# Fitting a nanobody to an mRNA interferase

A phenylalanine on a target loop sat among side chains from the nanobody's CDR1 and CDR3, in a site that also offered arginines. The target was an mRNA interferase from the Patescibacteria group.

Target: MKPGDIWIVHIPELGTHEQSGVRPAVIVASVTKTIVTIIPCTSNKAALRFPFTLSITPTEKNGLTSTSIALIFHIRAIDTSLLKKKAGELSKKDFASIKKEARKLIG

Starting nanobody: QVQLQESGGGLVQAGGSLRLSCVASGRISSNDFMVWFRQAPGKERKFVAAIVLRQILYAESVKGRFTISRDNAKNTVHLQMNSLKPEDTAVYYCHSLTEFGDESYWGKGTQVTVSS

Structure prediction before any mutation:
């Protein structure tokens, strides 16, 4: 996997049923061979009302099936074992937009 | 299920202060987004302030006058509004988004009226 890839990930949520954490995620960086930094996505368009979110339109190359909202605020490191399937790759433009927004979180 | 209830609205003179509260019933995580919106008569709802974890954001029109804070022990988010202006007159809504964006909830709103 490489920066800008989209993978289906399983991120367990506290107090929820076992399927609630399955979602697309943007690969931001490989930290080690077993740890990767990701930005999770949601299909809930209401998320766009919130700061540090960006809409990603589906394309054949990125592998998304519906408009997905990157939850940039929730950027996090995860174990690569949570990466289940590669869905595709972001365009350079979309990945650049995500990185620009993510830099605003660094103080 | 989460229900949000706002309180603290009312009538105040320009230059005055109000403190709004939004109490959540049900499970709220510090990872959830908590946001204040406002809607002036005949206008769309507009972003005011947001808090998630340690990140706080304000609309430019309220920076320096409004302060958002969260009390996780009480499942409550506050909006301290100082130096109020007539243009701050609106219904103020509390809005939450779960950490992974699967669910969102709106409160019923509280009226703030700032007289000149």
């Amino acid at each position: 996997m490489k920066p800008g890839d989209i993978w289906i990930v399983h991120i367990p949520e506290l107090g929820t049923h076992e399927q609630s954490g399955v979602r697309p995620a943007v690969i931001v960086a490989s930290v080690t061979k077993t740890i990767v930094t990701i930005i999770p996505c949601t299909s809930n368009k209401a998320a766009l009302r919130f700061p540090f979110t960006l809409s990603i339109t589906p394309t054949e190359k990125n592998g998304l099936t519906s408009t997905s909202i990157a939850l940039i605020f929730h950027i996090r490191a995860i174990d690569t074992s949570l990466l289940k399937k590669k869905a595709g790759e972001l365009s350079k433009k979309d990945f650049a937009s995500i990185k620009k927004e993510a830099r605003k979180l660094i103080g | 299920q989460v229900q949000l209830q706002e309180s603290g609205g009312g009538l105040v003179q320009a230059g005055g202060s109000l403190r709004l509260s939004c109490v959540a019933s049900g499970r709220i995580s510090s990872n959830d987004f908590m946001v204040w919106f406002r809607q002036a008569p005949g206008k769309e709802r507009k972003f005011v302030a947001a808090i998630v974890l340690r990140q706080i954001l304000y609309a430019e029109s309220v920076k320096g006058r409004f302060t958002i804070s969260r009390d996780n022990a009480k499942n409550t988010v506050h909006l301290q509004m100082n130096s109020l202006k007539p243009e701050d007159t609106a219904v103020y809504y509390c809005h939450s988004l779960t950490e992974f964006g699967d669910e969102s909830y709106w409160g019923k709103g509280t009226q703030v009226t700032v007289s000149s």

All structures and effects on binding here were a model's predictions, presumably reasonable but not measured. Numbering is sequential along each chain, not by an antibody scheme. Each design was made from, and compared with, the best so far, called the reference.

## CDR3 and the hydrophobic patches

Introduced together, F to E at position 100 and S to T at position 104 compromised predicted affinity. In CDR3, F100 had rested against target I11, E13, R23, P40 and R76, while binder S104 was peripheral. The variant could not be placed reliably, but trading a ring for an acid near target E13 was the likelier cause.

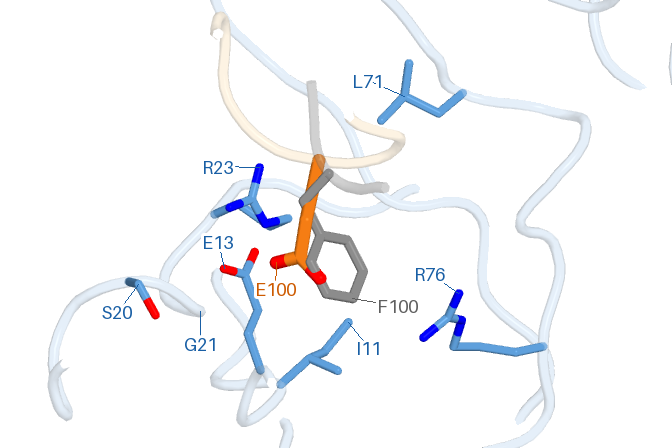
F to E at position 100 near target I11, E13, R23 and R76, with the old side chain gray, the new orange and the target blue. These views use one predicted model apiece and draw its polar contacts as dashes; the text follows the consensus of the predictions, so the two can differ.

With L to I at position 53 and L to G at position 97, modelled affinity seemed lower. The leucines, in CDR2 and CDR3, had between them covered target A47, F50 and F73. No dependable pose emerged, though glycine presumably left a gap.

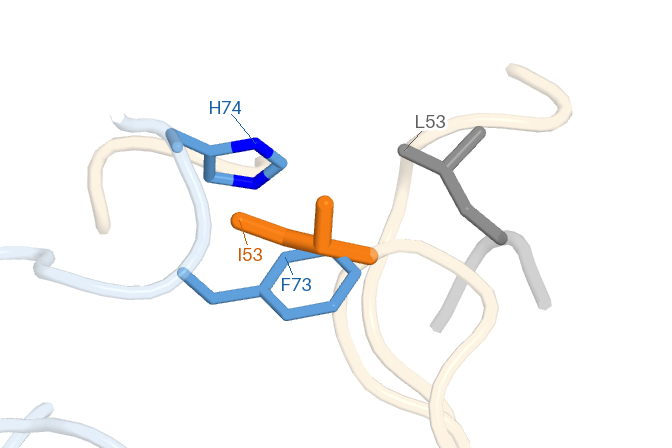
L to I at position 53, beside target F73 and H74.

## The charged side of CDR3

V to A at position 52 and E to R at position 99 produced a gain in predicted binding, and this design became the reference. In CDR2, A52 lost valine's contact with target F73. Binder position 99 exchanged a salt bridge with target R76 for packing and a hydrogen bond to the backbone at target L14, which binder F100 now also reached. These contacts may have outweighed the losses.

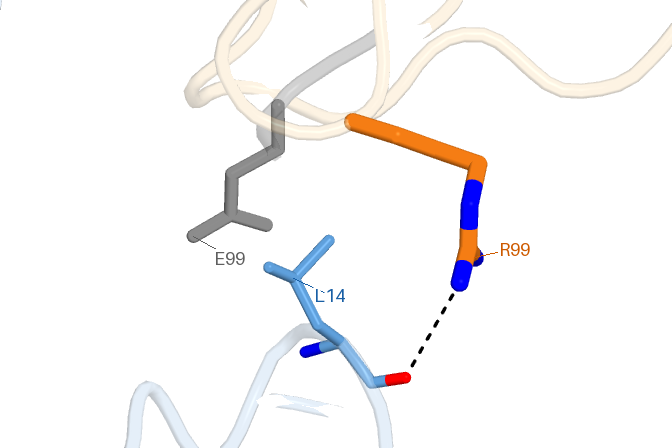
E to R at position 99, beside target L14.

D to T at position 102 rendered the binder far less potent in the prediction, with no trustworthy pose. The aspartate had formed a salt bridge with target R23 and a hydrogen bond with target T42. This lone edit suggested that the negative charge mattered.

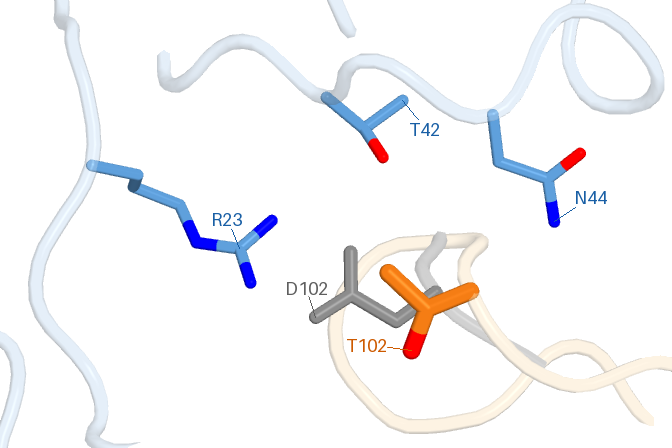
D to T at position 102, near target R23, T42 and N44.

Together, F to A at position 33, A back to V at position 52 and D to E at position 102 gave greatly improved computed affinity, and all were carried forward. In CDR1, the small A33 met target F50 and F73, while binder V52 lay against target P51, F52 and F73. Binder E102 kept the salt bridge and reached target L14. Removing the ring perhaps let CDR2 settle closer, but no edit was isolated.

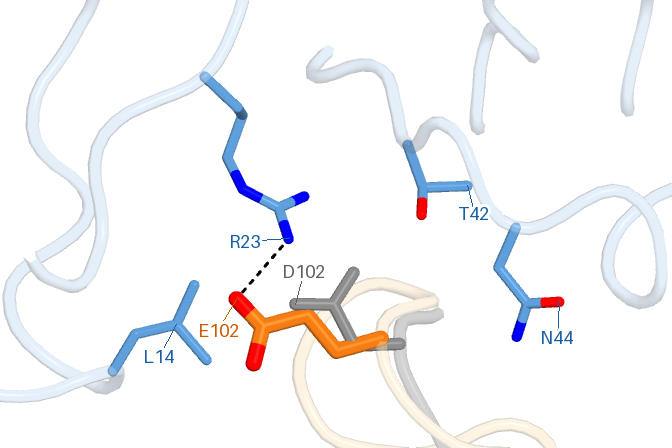
D to E at position 102, near target L14, R23, T42 and N44.

Predicted affinity seemed about the same with N to Q at position 31, R to S at position 99 and E to D at position 102, so the reference stood. Packing on target L14 diminished, but binder Q31 hydrogen-bonded to target R76, possibly compensating. Either acid at binder position 102 paired with target R23.

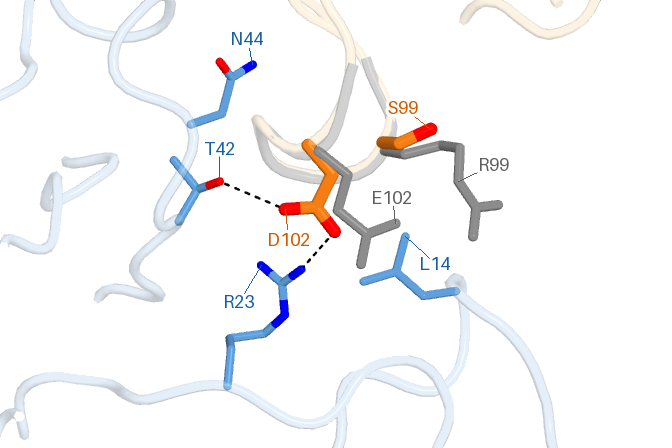
E to D at position 102 and R to S at position 99, near target L14 and R23.

## The CDR2 edge and neighboring loops

Introduced alone, Q to R at position 55 produced a gain in modelled binding and joined the reference. Like glutamine, arginine leaned on target F52 and L105 and hydrogen-bonded to the latter's backbone, but it also reached the backbone of target K104. A long, positive donor plausibly suited the exposed carbonyls at this helix end.

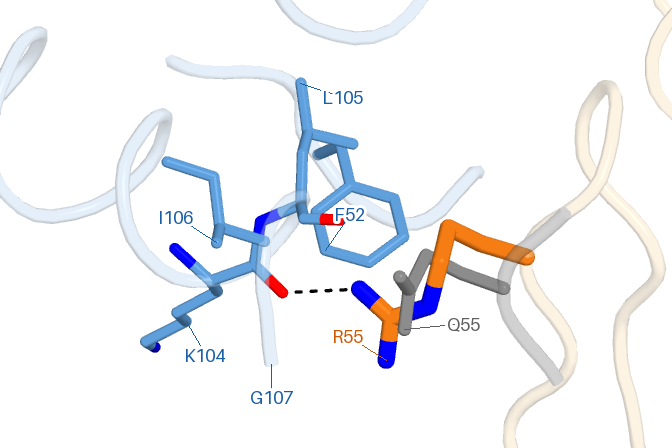
Q to R at position 55, near target F52, K104 and L105.

A to L at position 33, R to S at position 99 and F to N at position 100 made the binder's expected potency much lower. Binder N100 kept a backbone hydrogen bond to target R23 but lost target I11, E13, H74 and R76. The pose shifted and CDR2 shed contacts. Since serine had been tolerated earlier, the missing ring or the bulkier L33 looked more suspect.

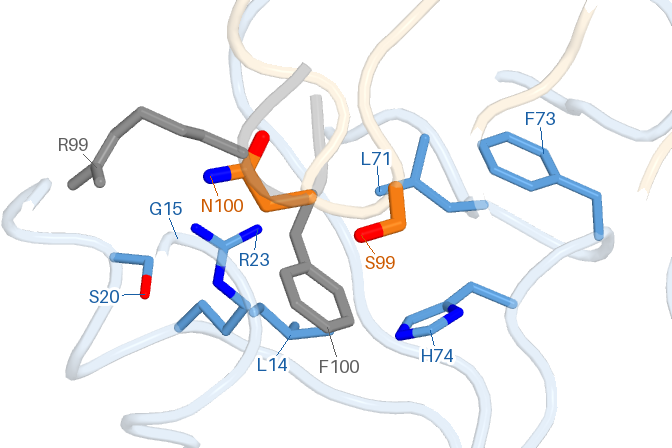
F to N at position 100 and R to S at position 99, near target L14, R23 and H74.

Combining M to E at position 34, A to L at position 50 and R to K at position 55 severely compromised predicted affinity. Binder L50 met target F73 instead of P51, and binder K55 left the helix end for the backbone of target F73 and I75. The new glutamate found no lasting partner. Leucine's bulk may have displaced CDR2.

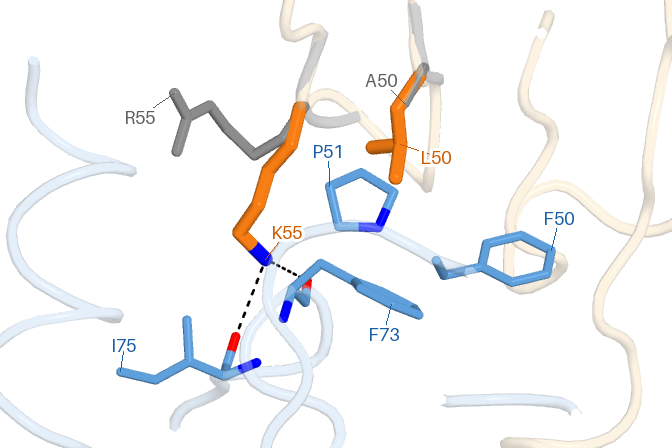
R to K at position 55 and A to L at position 50, near target P51, F73 and I75.

With A to D at position 33, L to F at position 57 and R to E at position 99, computed affinity appeared far lower, and the pose was uncertain. Binder A33 and L57 had covered target F50, P51, F52 and F73, a nonpolar surface unlikely to welcome aspartate. The arginine lying against target L14 was also gone.

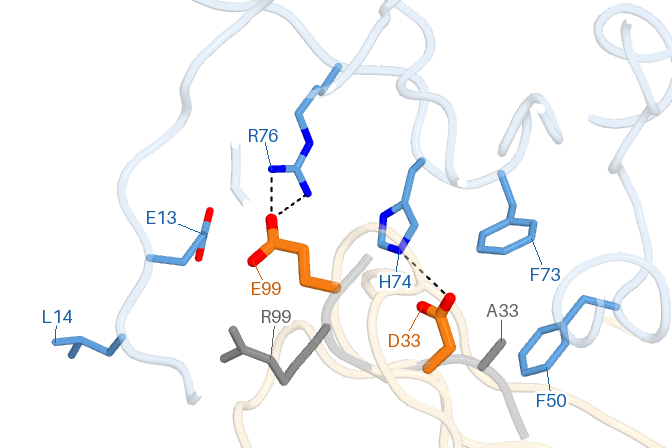
R to E at position 99 and A to D at position 33, near target E13, L14, F50 and F73.

V to Y at position 35, V to W at position 52 and L to M at position 97 produced a large loss in predicted binding. The original residues had fitted around target F50, P51 and F73. Large rings may have crowded that fit, though no reliable structure showed it.

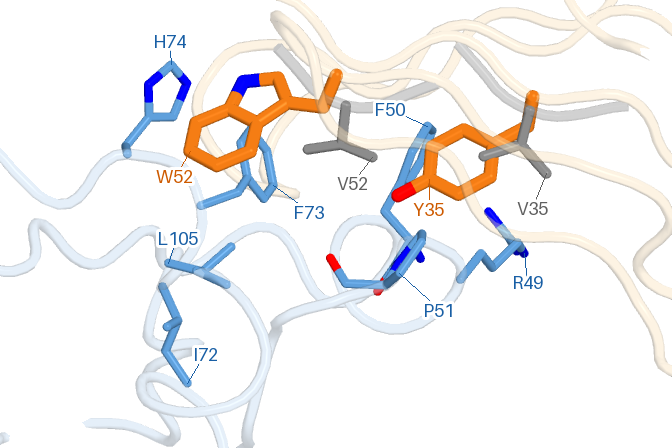
V to W at position 52 and V to Y at position 35, near target F50, P51 and F73.

## The CDR3 tip and its flanks

F to L at position 100 and E to T at position 103 rendered the modelled binder less potent. Leucine kept phenylalanine's partners, and binder position 103 still only grazed target N44. However, binder E102 lost target L14 and its salt bridge with target R23, suggesting an indirect cost along the loop.

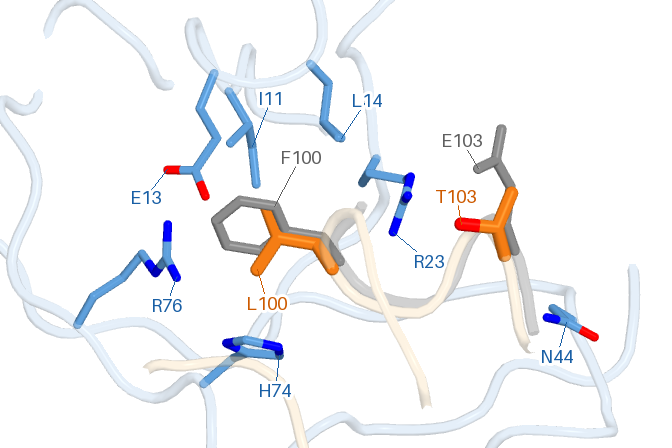
F to L at position 100 and E to T at position 103, near target L14, R23 and N44.

Introduced into the binder, L to M at position 97 and R to Q at position 99 gave much poorer predicted affinity. Leucine had nestled among target A47, F50 and F73, and arginine against target L14. Without a credible new pose, the contacts could not apportion the loss.

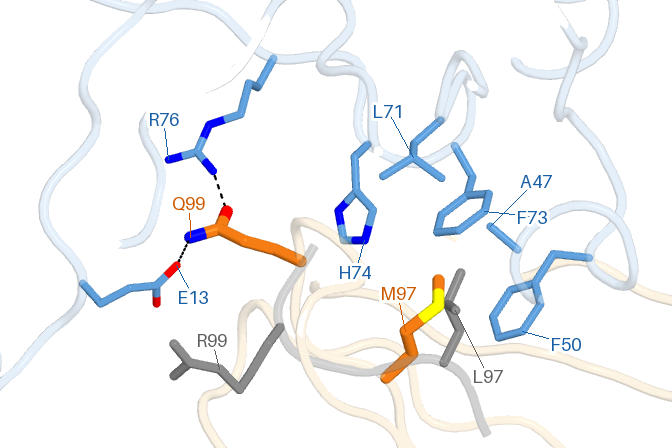
L to M at position 97 and R to Q at position 99, near target F50, F73 and H74.

The design with A to L at position 33 and L to V at position 97 had far lower computed affinity and no settled placement. Both positions had touched target F50 and F73, so enlarging one apparently could not offset shortening the other.

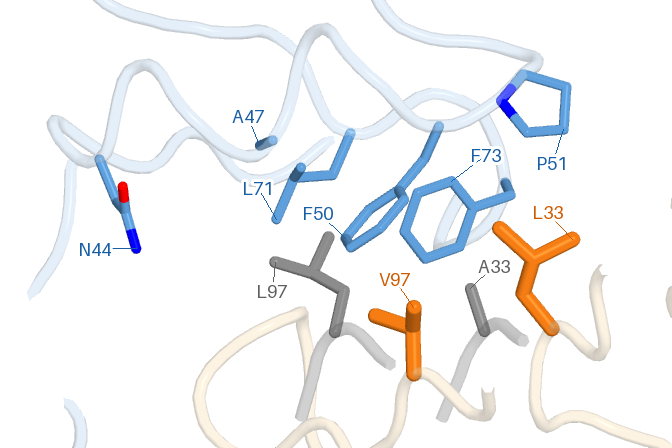
L to V at position 97 and A to L at position 33, near target A47, F50 and F73.

R to Y at position 55, S to H at position 96 and S to A at position 104 produced a steep loss in expected binding. The serines had scarcely met the target. Tyrosine probably could not reproduce arginine's hydrogen bonds at the helix end, although the pose was too uncertain to tell.

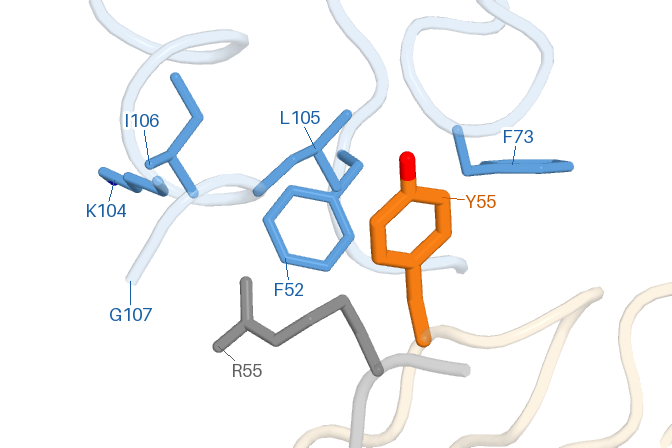
R to Y at position 55, near target F52, K104 and L105.

R to F at position 99, alone, left the binder far less potent by prediction. The ring lay on target H74 and R76 rather than L14, while binder F100 lost target R76 and binder E102 lost its packing on target R23. The adjacent rings may have competed for one surface.

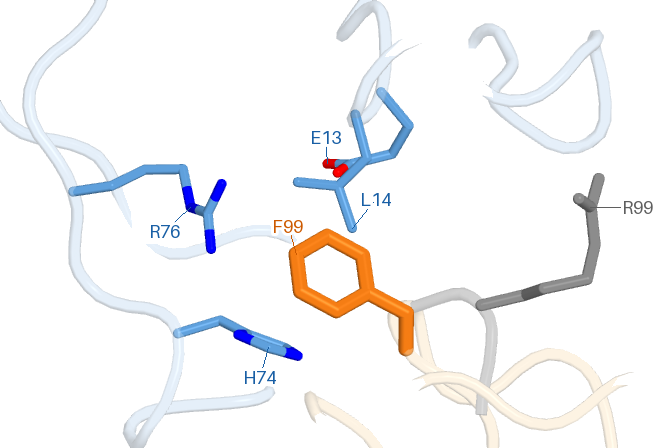
R to F at position 99, near target L14, H74 and R76.

Together, V to T at position 35, L to F at position 97 and R to Q at position 99 badly compromised modelled affinity, and no convincing pose remained. Binder V35 and L97 had both touched target F50, where added polarity or bulk may have fitted poorly.

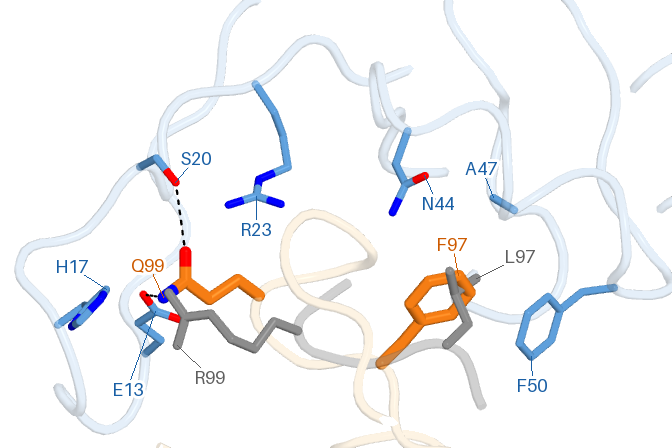
L to F at position 97 and R to Q at position 99, near target R23, A47 and F50.

## The whole interface

The best design carried F to A at position 33, Q to R at position 55, E to R at position 99 and D to E at position 102. Its interface was confidently modelled, and its predicted binding far exceeded that of the start.

Final nanobody: QVQLQESGGGLVQAGGSLRLSCVASGRISSNDAMVWFRQAPGKERKFVAAIVLRRILYAESVKGRFTISRDNAKNTVHLQMNSLKPEDTAVYYCHSLTRFGEESYWGKGTQVTVSS

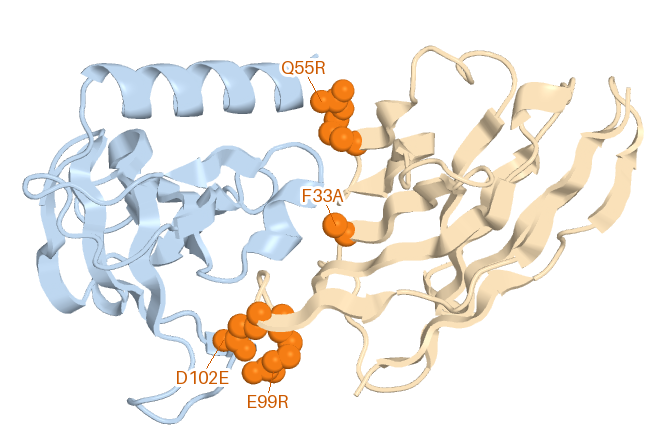
The final complex, with the target pale blue, the binder pale orange and side chains differing from the start as orange spheres.

Over target F50, P51, F52 and F73, the predictions favored small to medium aliphatic side chains: binder A33, V35, A50, V52, L53, L57 and L97. That evidence came from combined edits, so individual preferences remained tentative. Binder F37, H95 and W106 met target R49 but were never varied.

Elsewhere on the binder, the predictions favored an acid at 102 for target R23, arginine at 55 for the backbone of target K104 and L105, and phenylalanine at 100 among target I11, L14, H74 and R76. Arginine at binder position 99 suited target L14, though serine was tolerated in one combination. They argued against a neutral residue at 102, a ring at 99, a polar replacement at 100, and added bulk or charge over the target's aromatic patch.